Sequence edits in a minibinder against a Georgenia N-acetyltransferase

The target is a RimJ/RimL family protein N-acetyltransferase from Georgenia, possibly a single domain of the full protein.

Target sequence: MAGPLHVRAARPDDAVALAELHVRCWRETYAQGVPEPVYARMEEEAPARWARRLEDPDAGTTWVGTVRETGELAGFSRAEATGPGELRPLLLAGLYVLARWHGQGLGGALLEHAVGDAPAYLWVAEGNERAQRFYERAGFSLTGERRVEERFGGIADLRMVR

Starting binder sequence: MRELRLSLPVPGADGKLVSVVVRDGRTVSFEADGYRFWVNFTRLSDDDDDDDIRLRVITEDLATGEFFNYKLRRIDWSAAPPV

Computed backbone of the complex, before any changes:
Amino acid sequence: MAGPLHVRAARPDDAVALAELHVRCWRETYAQGVPEPVYARMEEEAPARWARRLEDPDAGTTWVGTVRETGELAGFSRAEATGPGELRPLLLAGLYVLARWHGQGLGGALLEHAVGDAPAYLWVAEGNERAQRFYERAGFSLTGERRVEERFGGIADLRMVR
Amino acid sequence: MRELRLSLPVPGADGKLVSVVVRDGRTVSFEADGYRFWVNFTRLSDDDDDDDIRLRVITEDLATGEFFNYKLRRIDWSAAPPV
Repeated sequence: MAGPLHVRAARPDDAVALAELHVRCWRETYAQGVPEPVYARMEEEAPARWARRLEDPDAGTTWVGTVRETGELAGFSRAEATGPGELRPLLLAGLYVLARWHGQGLGGALLEHAVGDAPAYLWVAEGNERAQRFYERAGFSLTGERRVEERFGGIADLRMVR
Repeated sequence: MRELRLSLPVPGADGKLVSVVVRDGRTVSFEADGYRFWVNFTRLSDDDDDDDIRLRVITEDLATGEFFNYKLRRIDWSAAPPV
């Protein structure tokens, strides 16, 4: 954790900042594939959604990377427990780092805090080769499963498992 | 460094306990008695006097490949084994 970034557990009062960060990371990740009205809806709904997530400690764990100098959020990760019969007992529900902060180890630190080396699965955008290689280095493998979200303009995700 | 020493029951082993030390926000893994464990605890408050922690224990039965997943919202510090 050397350098300008610090990782900590998210707090309920991070909800607004996390909502803004989440949408920014989506815009960077899905730039051409998600219609602008979808982003507008996400911006409207995300603060309440994050507030609910952060108020319920049983729902999952959320970690944030912060800029030491300014306190600004640079990235986040979230893990959620799954139920019986799920592919793995842990879902990496999200891991995003703003592009400006790539290459400084924040993604790895956020992954370690969210899931450690535990068995988990995740969904990664089909066209996001950077994220797929990152997860492969962390021991995840593609399952061959693919899902399409018509609500987001046909964006496809690929399932990875460890 | 904030650490907990925990005694965890081994599934199906008639009350047998396994001991582990876990650091705040870290996951430790180990095998015992035919099971593999992943143990994590997370402090839910920045207040040093607050004992509000979550303990997550994931267990794999190595013979069957089945996973067990339980969460503990709170741990009684007085129940931790002596160091």

The target site centers on a helix end (E112 to V115), the following loop (G116 to P119) and a second loop (R88, P89), with strand residues W63 and L90 nearby. All structures, and all gains, losses and ties, are computed rather than measured. Each candidate is compared with the parent sequence, the best design up to that point, and edits always refer to binder positions.

If I58F is introduced, binding is predicted to weaken. The edit puts an aromatic ring in place of a branched side chain in binder strand 5. Neither version adopts a reliable pose, so contacts cannot explain the loss, and I58 stays.

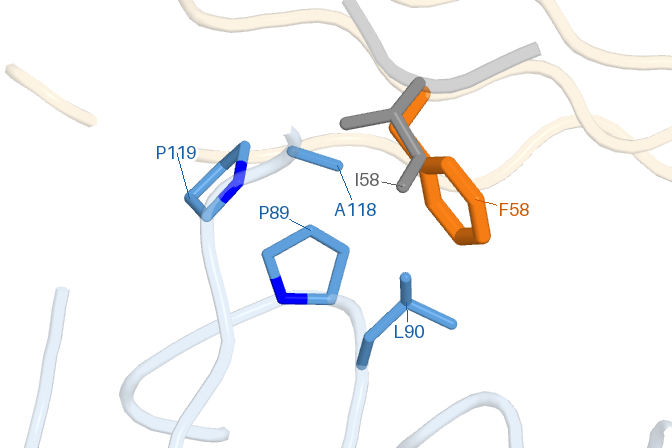
I58F near target P89, L90, A118 and P119, with the old side chain in gray, the new one in orange and target residues in blue. Here and below, any dashes link polar atoms that lie close in one sampled model; some don't hold up in repeat predictions, and the text doesn't count them.

The candidate carrying R73E matches the parent sequence in predicted binding. This charge reversal in a binder loop leaves the pose as uncertain as before and is not kept.

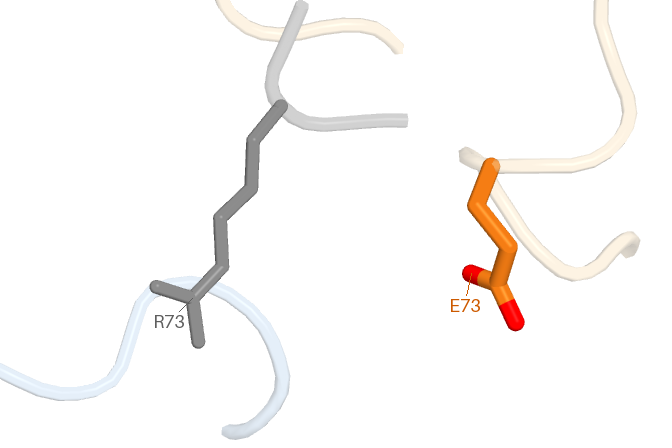
R73E, with the old binder laid onto the new pose and no target residue close enough to draw.

The computed outcome of S29A is essentially no change. It removes a hydroxyl from binder strand 3, but with neither version settled on the target, the tie says little about that group's value. Serine is retained.

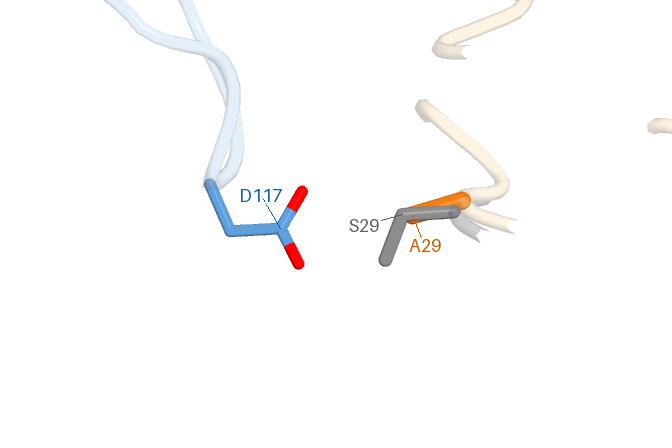
S29A with target D117.

With L44Y, binding is expected to stay about the same. The loop leucine had no dependable placement, whereas the tyrosine rests against target P57. Aromatic rings often pair well with proline, but this contact brings no clear gain, and the edit is dropped.

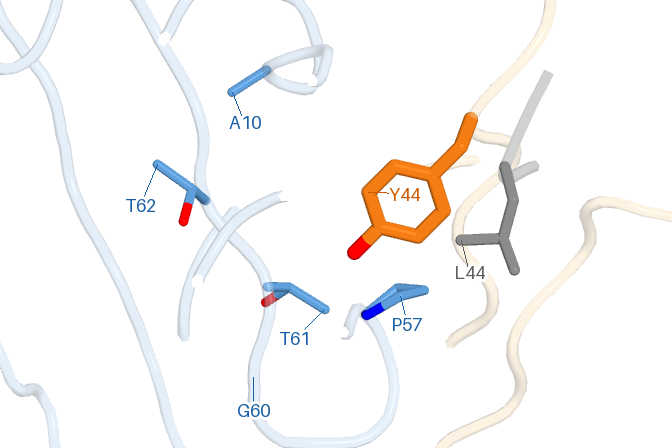
L44Y with target A10, P57, G60, T61 and T62.

The K71P candidate is on a par with the parent sequence in modelled binding. A flexible, charged loop residue with no defined pose becomes a rigid proline that makes no stable target contact. The starting design remains the parent sequence.

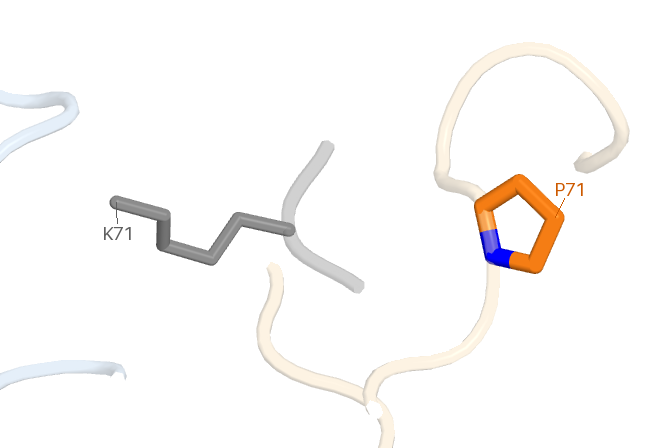
K71P, with the old binder laid onto the new pose and the target too distant to draw.

The predicted result of T59V is a large improvement. The binder now has a credible pose, although V59 itself, in strand 5, makes no lasting contact with the target. Valine has threonine's shape with a methyl in place of the hydroxyl, so it may stabilize the binder's sheet and help indirectly. T59V enters the parent sequence.

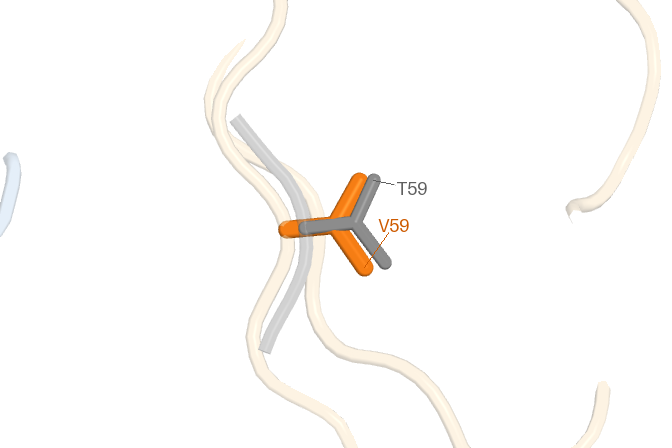
T59V, with no target residue within drawing range.

If R26N is introduced, predicted binding weakens sharply. The binder's loop arginine lies against target H113, and with asparagine the pose becomes unreliable. The shorter, neutral side chain probably cannot cover the histidine ring as arginine does. R26 stays.

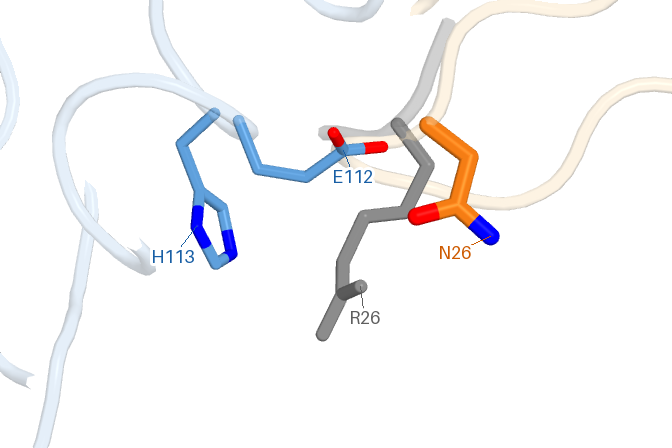
R26N with target E112 and H113.

The candidate carrying W38K falls far below the parent sequence in computed binding. W38, in binder strand 4, hydrogen-bonds to target D117, including its backbone, and packs against D117, A118 and P119. With lysine, no dependable pose remains. A positive charge might seem suited to the aspartate, but the site appears to need the broad indole ring, which is retained.

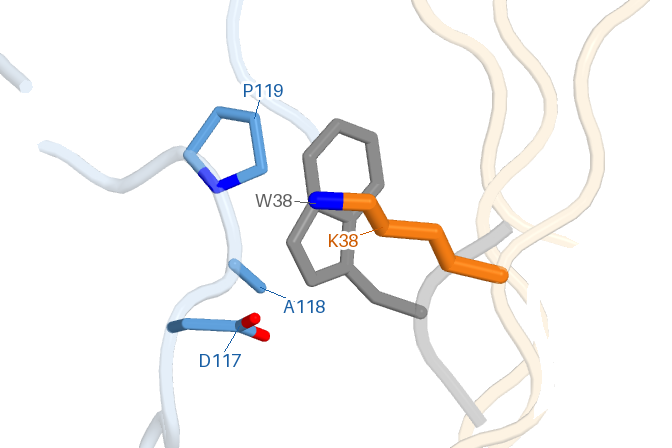
W38K with target D117, A118 and P119.

The modelled outcome of G25V is a large loss. The binder's loop glycine forms a backbone hydrogen bond to target H113, while the valine variant has no settled pose. Glycine allows close approach and backbone angles that valine disfavors, either of which could matter here. G25 is kept.

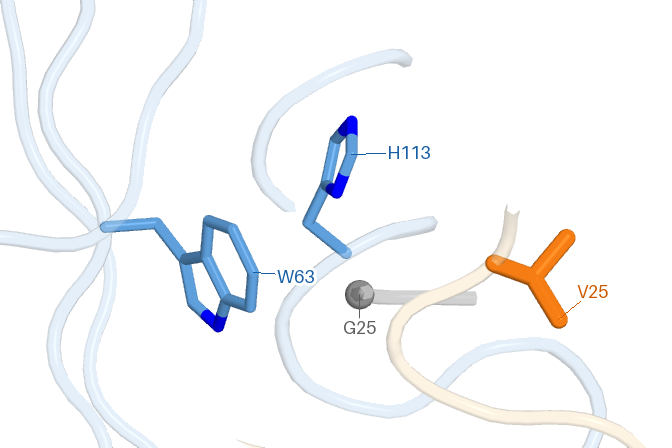
G25V with target W63 and H113, the variant laid onto the earlier design's pose.

With D52N, binding is predicted to improve. Neither residue at this binder loop position holds a target contact, so contacts do not explain the gain. The edit removes a negative charge from a run of aspartates, which may ease repulsion within the binder or with the acidic target. D52N joins T59V in the parent sequence.

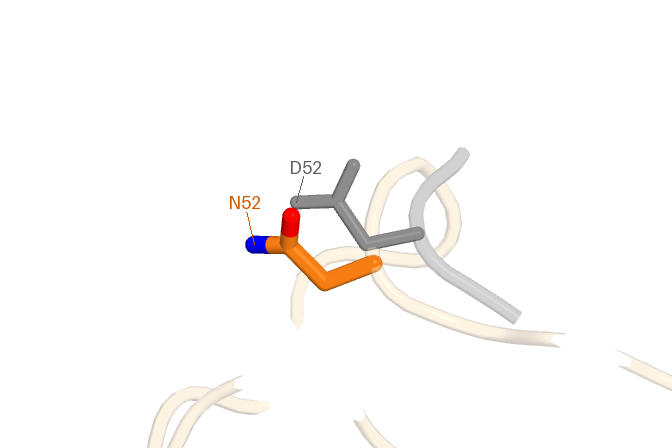
D52N, with no target residue near enough to show.

The R43A candidate underperforms the parent sequence in predicted binding. R43, in binder strand 4, only grazes target A9, and alanine loses that touch. So slight a contact is a thin explanation, and the lost positive charge may also contribute. Arginine stays.

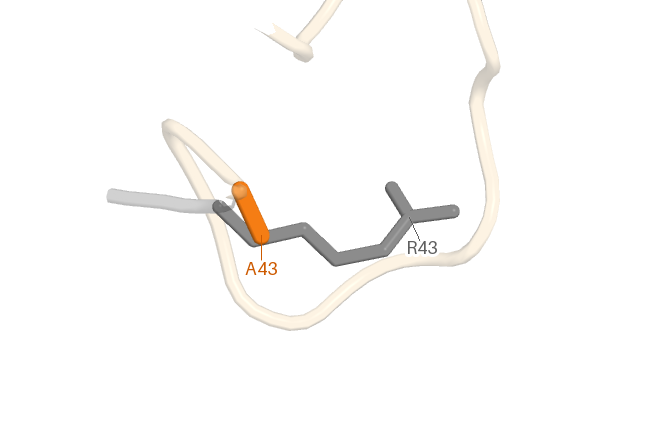
R43A, with the target outside drawing range.

The computed effect of F68E is a large loss. F68, in binder strand 6, just brushes target P89, and glutamate makes no persistent contact. Other contacts also disappear: binder G25 and R26 with target H113, and binder F67 with target R88. This suggests a wider shift of the interface in this sequence, and the edit is discarded.

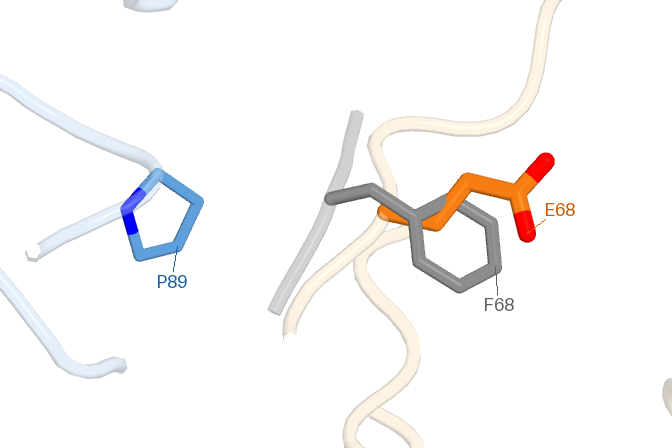
F68E with target P89.

If F67L is introduced, binding is expected to improve. In binder strand 6, phenylalanine packs against target R88, P89 and P119, while leucine keeps the two prolines and gives up R88. The smaller hydrophobic side chain may fit the proline surface more comfortably. F67L is added to the parent sequence.

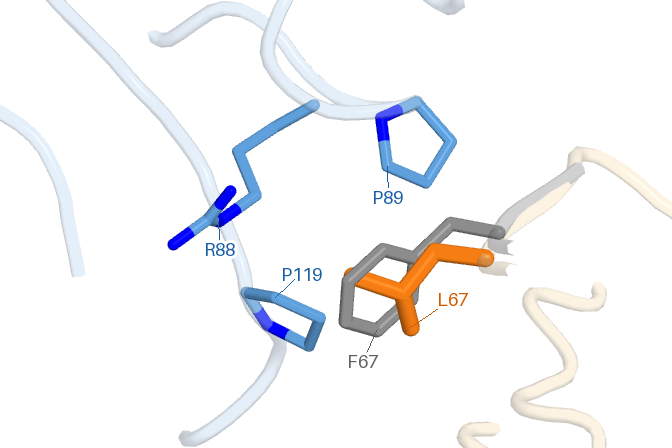
F67L with target R88, P89 and P119.

The candidate carrying F68E, now alongside L67, matches the parent sequence in predicted binding. Both phenylalanine and glutamate lightly touch target P89. The two tests of F68E differ only at binder position 67, so the ring at 68 seems to matter beside F67 but not beside L67. The edit offers no gain and is not kept.

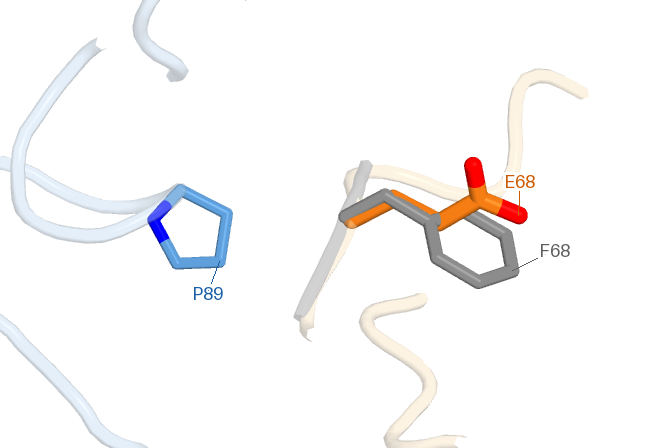
F68E in the L67 binder, with target P89.

The modelled outcome of S7T is no appreciable change. The edit adds a methyl group in binder strand 1, where neither residue steadily engages the target. Serine remains.

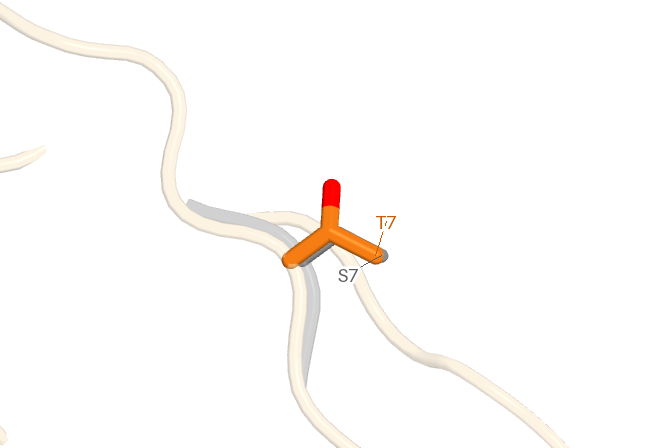
S7T, with no target residue close enough to draw.

The best design overall is D52N+T59V+F67L, which has a confidently modelled interface and far better predicted binding than the start.

Final binder sequence: MRELRLSLPVPGADGKLVSVVVRDGRTVSFEADGYRFWVNFTRLSDDDDDDNIRLRVIVEDLATGELFNYKLRRIDWSAAPPV

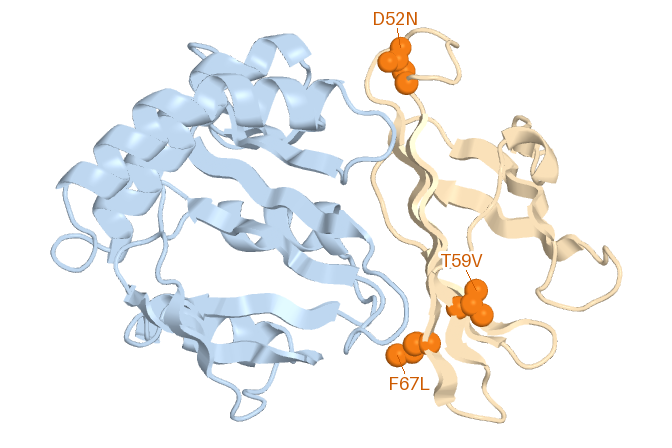
The whole final complex, with the target in pale blue, the binder in pale orange and side chains that differ from the start as orange spheres.

For this target, the predictions favor a binder sheet that covers the proline-bearing loops with hydrophobic side chains and surrounds them with hydrogen bonds. Binder W38 supplies a large ring against target D117, A118 and P119, and bonds to D117. Medium-sized aliphatic residues suit the prolines, with binder L67 on target P89 and P119, and binder I58 on target P89 and L90. Phenylalanine fares worse at both positions, although 58 was tested only without a reliable pose. At target H113, the preference is for binder G25 followed by the long side chain of R26.

Other modelled contacts complete the interface, though their individual value is not established. Binder S29 hydrogen-bonds to target D117, and binder T42 packs against target W63. Binder R54, R56 and N69 bond to the target backbone at P57, A114, and T82 and P89, respectively.

Away from direct contact, the predictions favor valine at binder position 59 and neutral asparagine at 52. They argue against lysine at 38, valine at 25, asparagine at 26, alanine at 43, and glutamate at 68 when 67 is phenylalanine.